The target is acylphosphatase from Lactobacillaceae: MQSINLKVTGTVQGVGFRFSTLQLARKFNLTGFVANESDGSVYIEAQGAEADLEQFATAIKHSPSPFARINQVTINQQPNQPFTNFDIR

The starting nanobody, numbered sequentially along its chain, is: QVQLQESGGGLVAAGGSLRLSCAASGNTSNIHEMGWYRQAPGKERELVASITTVGYTIYADSVKGRFTISRDNAKNTVYLAMASLKPEDTAVYYCAADELDLKKSVVLRGKRFDYWGQGTQVTVSS

Backbone model:
């Protein structure tokens, strides 16, 4: 069980990105959340098996939404969180 | 630290098939994603297909149903089976690979890979 946070820059707000991220997280059995940030980025916390997190990060890099354009994904490890589902915030 | 060696390009008639191969060598322990990009004259390089160590695949819409990516993890080799080829598939095809280690801080960039092959020409005649 591993927990990561991701900061995603690019054209990522107002383009269905959070909804697509939720669908990816469910596909990979991850818990956590996705949120828009005031600087135009999207912030994600995701928790699950390391292999599932690797697939999730790969899918985010290649954009889960056809209308989003990913510039950069910054990923850091974090302590495990008491997540029980994956939410849009 | 990682070298990528492509093979399998060439000239083929429209409707035909080709199979590209790319072998990775060197310090491959952190290679997570391998795949293929292509670049036609006067166009930007575009993703064709990629695959992760556990078999998660991504395809460009223009090749879905015609191209199949696969991977042999023991050989660190990725394959692109190309069928129903069209003249618009004519391009230089580049093998690409990324490392991923989630125990470290990681920065991924859209449309960027850590390692690239030299490219192999695919030409589809009408």

Every structure and outcome here is computed, and none has been measured.

We begin by mutating the nanobody's Ser105, in CDR3, to Glu. The serine hydrogen-bonds to Asn76 on a strand of the target. The mutation is predicted to be beneficial, and this design becomes the template, the running best on which we build. Glutamate keeps the bond and also lies against the target's Thr74 and Asn76, so its longer reach probably helps.

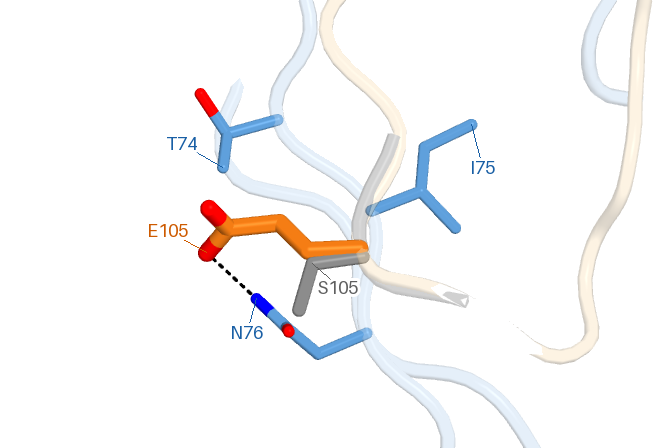
Ser105 to Glu beside the target's Thr74, Ile75 and Asn76, with the old side chain gray, the new one orange and target residues blue. Here and below, any dashes link polar atoms that lie close in one sampled model; a bond that most other predictions lack is treated as absent in the text.

Next come Thr52 to Asp in CDR2, and Asp98 to Asn, Leu102 to Pro and Arg112 to Tyr in CDR3. On the target, Thr52 touches Gln55 and Thr58, Asp98 and the Arg112 backbone bond to Lys61, and Leu102 meets Leu53, Glu54, Ile75 and Gln77. The design ranks far lower, with no reliable placement on the target. Proline may distort the loop, and asparagine cannot form a salt bridge, but we cannot separate the causes.

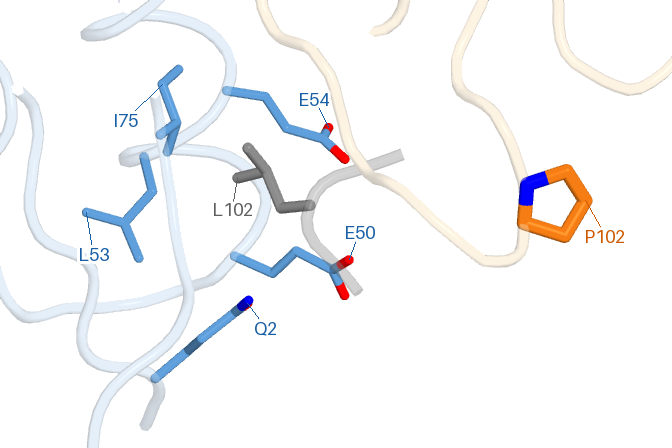
Leu102 to Pro, overlaid on the template's pose, near the target's Leu53, Glu54 and Ile75.

Now take Val106 to Ile. This CDR3 valine rests on the target's Ile75 and pairs with it backbone to backbone. The prediction is strongly deleterious. The pairing survives, but the side-chain contact goes, as do the bonds from Thr52 to the target's Gln55 and Glu105 to its Asn76. The extra carbon may fit poorly in this template.

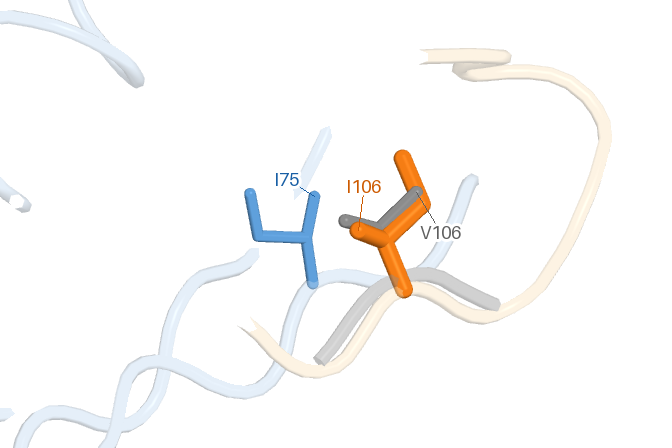
Val106 to Ile beside the target's Ile75.

The next design combines His32 to Glu in CDR1 with Leu100 to Asn, Leu102 to Gln and Glu105 to Phe in CDR3. His32 and both leucines touch the target's helical Glu54, His32 also bonds to its Thr58, and Glu105 bonds to its Asn76. This ranks much lower, and the model finds no convincing complex. Plausibly, polar replacements give up the leucines' packing while Glu32 repels the target's Glu54.

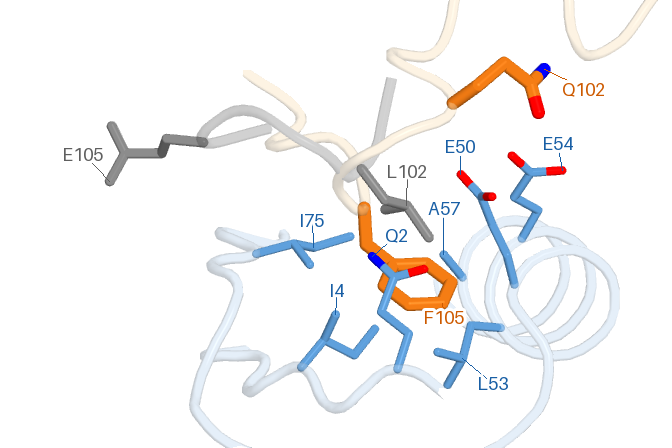
Glu105 to Phe and Leu102 to Gln, overlaid on the template's pose, with target residues including Leu53, Glu54 and Ile75.

Consider His32 to Gly, Ile58 to Val, Leu100 to Glu and Val106 to Pro. His32 and Leu100 flank the target's Glu54, Ile58 in CDR2 leans on its His62, and Val106 pairs with its Ile75. The set is predicted to be highly deleterious, leaving the binding position uncertain. Proline has no backbone NH to offer a strand, which makes it one suspect among several.

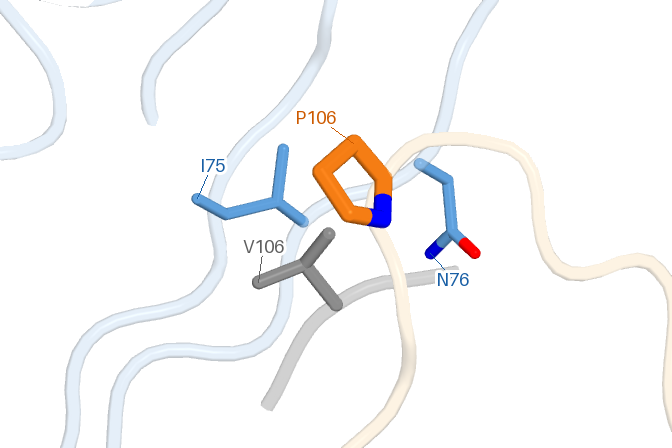
Val106 to Pro near the target's Ile75 and Asn76.

We turn to Ile58 to Ala and Glu105 to Arg, at residues that meet the target's His62 and its Thr74 and Asn76, respectively. Together they rank far lower. Alanine makes no lasting contact, and arginine touches Asn76 without bonding to it. Either loss could matter.

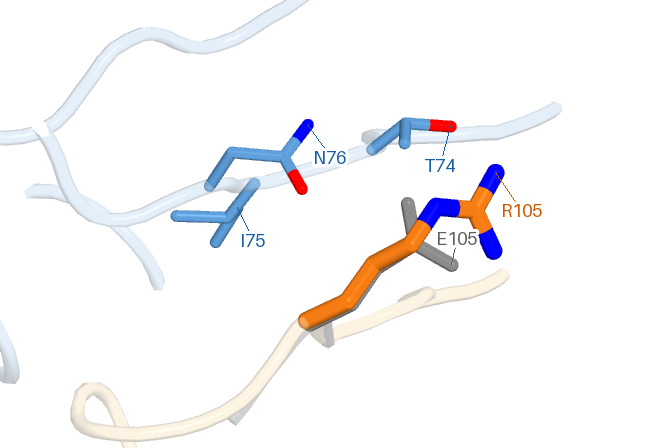
Glu105 to Arg beside the target's Thr74, Ile75 and Asn76.

Within CDR3, we try Leu100 to Tyr, Val106 to Thr, Val107 to Ser and Phe113 to Asp. The old side chains rest on the target's Glu54, Ile75, Gln72 and His62, in that order. The design falls far below the template. Tyr100 stays on Glu54, Ser107 bonds to Gln72 and Asp113 forms a salt bridge with Lys61, but the side-chain contacts of 106 with Ile75 and 113 with His62 vanish. New polar bonds apparently do not repay the lost packing.

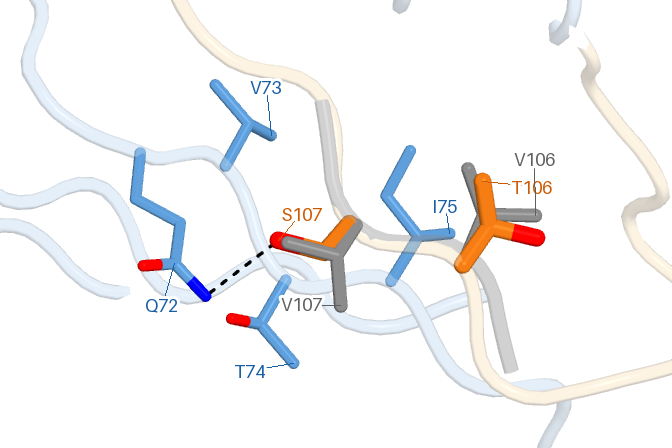
Val106 to Thr and Val107 to Ser along the target's Gln72 to Ile75.

What about Asp98 to Ile, at the salt bridge with the target's Lys61? It is predicted to be deleterious. Isoleucine only grazes the lysine, and the nanobody's Thr52 slips off the target's Gln55. Since this mutation comes alone, it is good evidence that the negative charge is useful.

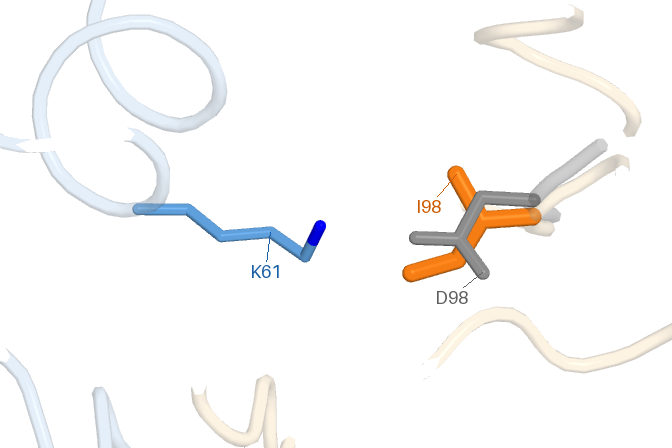
Asp98 to Ile beside the target's Lys61.

Next we pair Val54 to Gly in CDR2 with Leu108 to Tyr in CDR3. The valine touches the target's Gln55, while the leucine lies against its Ala57, Lys61 and Ile75 and pairs with the Val73 backbone. This design ranks higher, and both mutations enter the template. Tyr108 keeps the pairing and packs against Lys61 and Val73. Gly54 hardly reaches Gln55, but the nanobody's Tyr56 gains a backbone bond to it and a contact with the target's Lys27, and Arg109 bonds to the target's Gln72. The ring may suit the space between helix and strand, or glycine may let CDR2 settle.

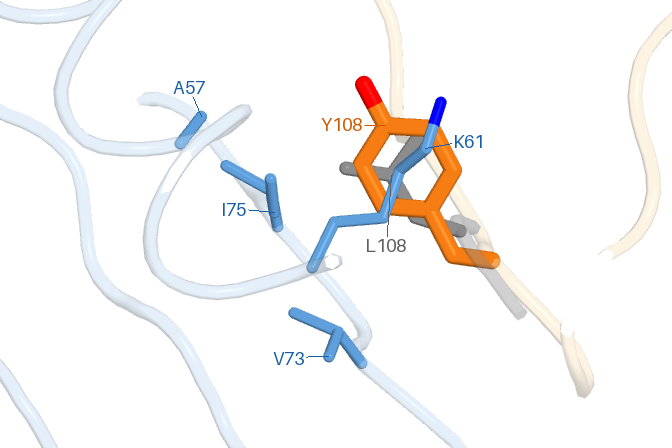
Leu108 to Tyr among the target's Ala57, Lys61, Val73 and Ile75.

From there we make Gly55 to Ser, Asp98 to Asn, Leu102 to Ile and Tyr108 to Arg. On the target, Gly55 skims Gln55, Asp98 pairs with Lys61, Leu102 touches Leu53 and Glu54, and Tyr108 meets Lys61 and Val73. The predicted effect is severely deleterious. Ile102 adds the target's Ile4, but the salt bridge breaks and Arg108 moves to its Gln72. Positions 106 and 108 lose their backbone pairing, and Glu105 takes over the bond to Ile75, suggesting that the loop has slipped along the strand.

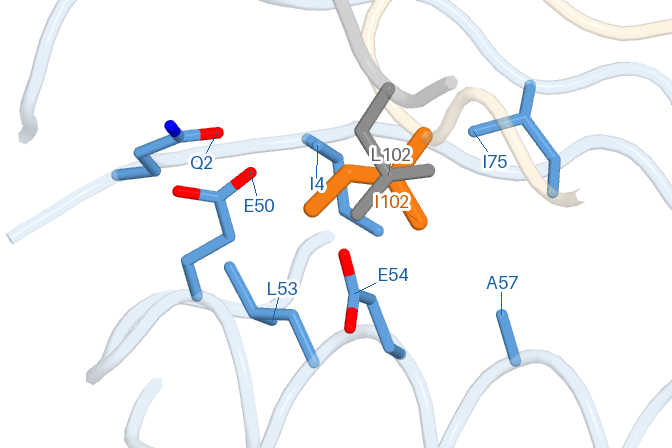
Leu102 to Ile among target residues including Ile4, Leu53 and Glu54.

Now Phe113 to Tyr, where the ring leans on the target's His62. The mutation is predicted to be neutral, and the template stands. Tyrosine hydrogen-bonds to the histidine instead, seemingly an even trade.

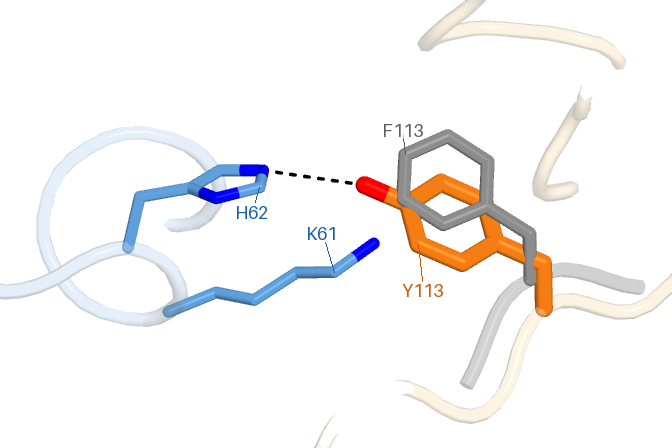
Phe113 to Tyr near the target's Lys61 and His62.

Then come Ser29 to Phe in CDR1, and Lys103 to Gly, Val107 to Glu and Lys111 to Asp in CDR3. Val107 rests on the target's Gln72, Lys103 brushes its Gln77, and the others make no regular contact. The design ranks lower. Glu107 adds a bond to Gln72 and little else changes, so the contacts do not explain the drop.

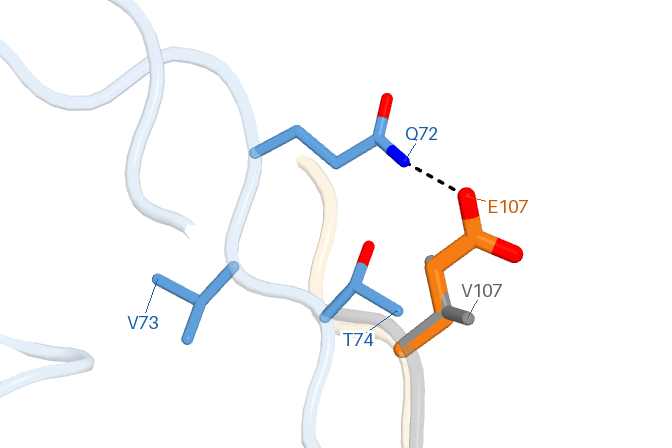
Val107 to Glu beside the target's Gln72, Val73 and Thr74.

Take His32 to Leu with Thr53 to Arg. The histidine bonds to the target's Thr58 and the backbone of its Glu54, while Thr53, in CDR2, has no steady partner. The pair is predicted to be deleterious. Leu32 still touches Glu54 and Arg53 forms a salt bridge with it, but the histidine's bonds are gone, as are those from Thr52 and Tyr56 to the target's Gln55. Here the losses seem to outweigh the gain.

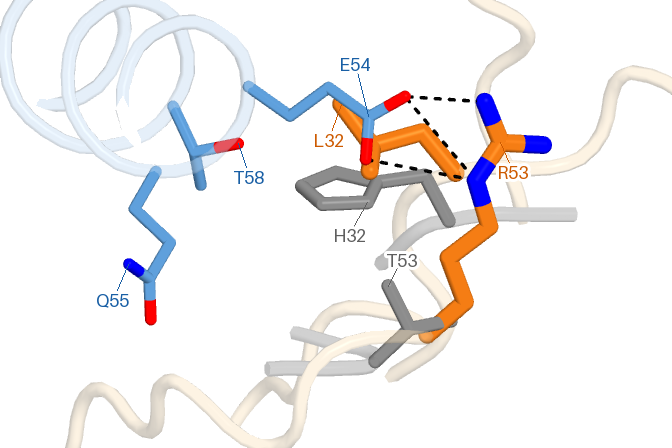
His32 to Leu and Thr53 to Arg near the target's Glu54, Gln55 and Thr58.

Another design carries Tyr56 to Ile, Tyr108 to His, Arg109 to Lys and Phe113 to Ile. On the target, Tyr56 covers Lys27, Phe28, Gln55 and Ala59, Tyr108 meets Lys61 and Val73, Arg109 bonds to Gln72, and Phe113 touches His62. It ranks much lower. Both isoleucines lose nearly all contact, His108 no longer packs against Val73, and Lys109 drops the bond. These smaller side chains probably leave too much surface uncovered.

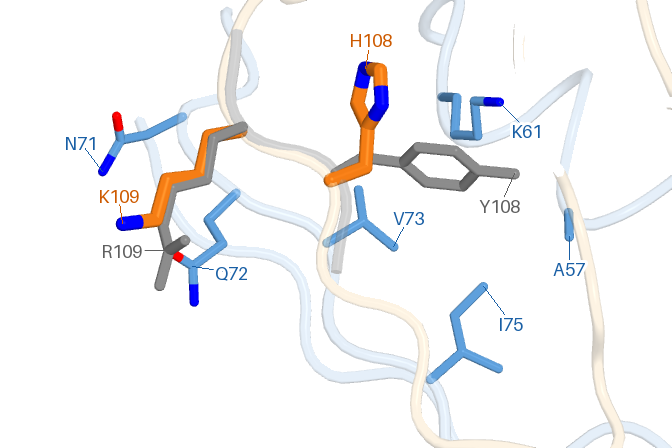
Tyr108 to His and Arg109 to Lys near the target's Lys61, Gln72 and Val73.

Now we test Thr53 to Arg alone, replacing a threonine that stays clear of the target. The prediction is neutral, so the template is unchanged. Arginine finds no stable partner either, suggesting that its salt bridge depends on leucine at 32, and that the earlier drop involved losing the histidine.

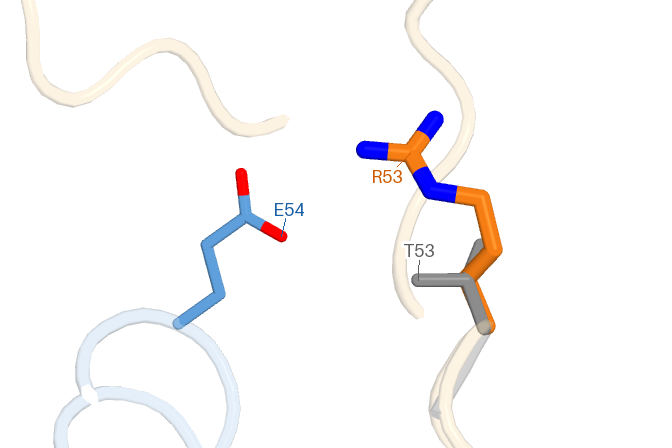
Thr53 to Arg near the target's Glu54.

We next combine His32 to Leu, Thr53 to Arg, Leu100 to Phe and Phe113 to Tyr. On the target, His32 meets Glu54 and Thr58, Leu100 touches Glu54, Phe113 touches His62, and Thr53 has no partner. The combination ranks higher, and all of it passes into the template. Phe100 spreads across the target's Glu54, Ala57 and Ile75, Leu32 and Arg53 engage Glu54, and Tyr113 bonds to His62 and touches Lys61. The wider reach of Phe100 is a plausible source of the gain, though it is never tested alone.

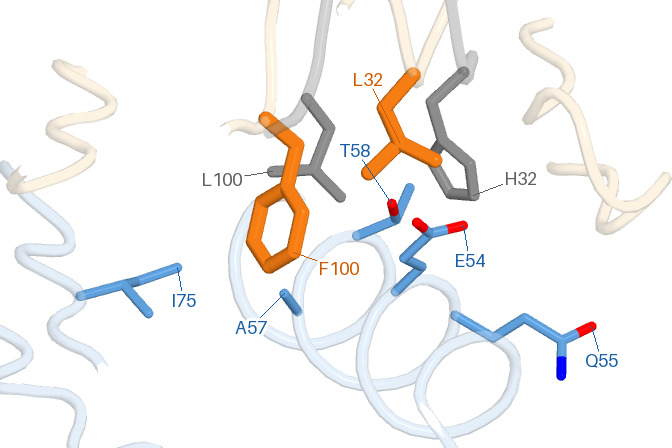
Leu100 to Phe and His32 to Leu near the target's Glu54, Ala57, Thr58 and Ile75.

Now consider Val106 to Ile, Arg112 to Lys and Asp114 to Pro, all in CDR3. Only the valine steadily touches the target, at Ile75. These mutations are predicted to be beneficial and join the template. Ile106 keeps both the pairing and the packing, while Lys112 and Pro114 stay off the target. The contacts offer no clear explanation, but a reshaped loop may accommodate the isoleucine that fared badly before.

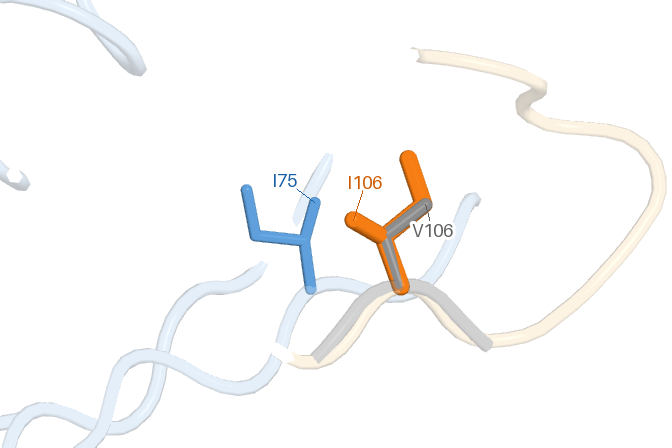
Val106 to Ile next to the target's Ile75.

That design is the best overall, ranking far higher than the start with a confidently predicted interface: QVQLQESGGGLVAAGGSLRLSCAASGNTSNILEMGWYRQAPGKERELVASITRGGYTIYADSVKGRFTISRDNAKNTVYLAMASLKPEDTAVYYCAADEFDLKKEIVYRGKKYPYWGQGTQVTVSS

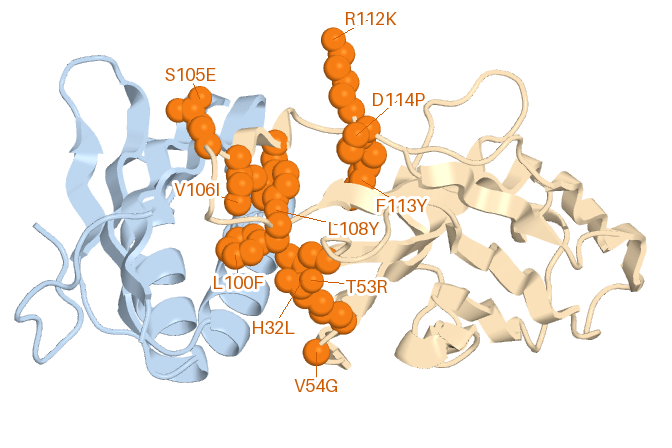
The final complex, with the target pale blue, the nanobody pale orange and side chains that differ from the start as orange spheres.

So what does this target want? The predictions favor a CDR3 that runs along its strand, with binder positions 106, 108 and 110 pairing to the backbones of Ile75, Val73 and Asn71. They favor glutamate at 105 for the target's Asn76, arginine at 109 for its Gln72, and valine or, depending on context, isoleucine at 106.

Around the target's helices, they favor acidic binder residues, Glu33 and Asp98, facing Lys61, and large rings elsewhere: Tyr56 over Phe28 and Ala59, Phe100 over Glu54 and Ala57, Tyr108 against Lys61, and either Phe or Tyr at 113 against His62. The binder's Ile58 and Leu102 supply further hydrophobic contact, and its Leu32 and Arg53 are favored only alongside other mutations.

The clearest thing to avoid is losing the charge at 98. Designs with proline at 102 or 106, smaller replacements for the rings, or polar residues in place of hydrophobic ones also rank lower, although those mutations come in groups and share the blame.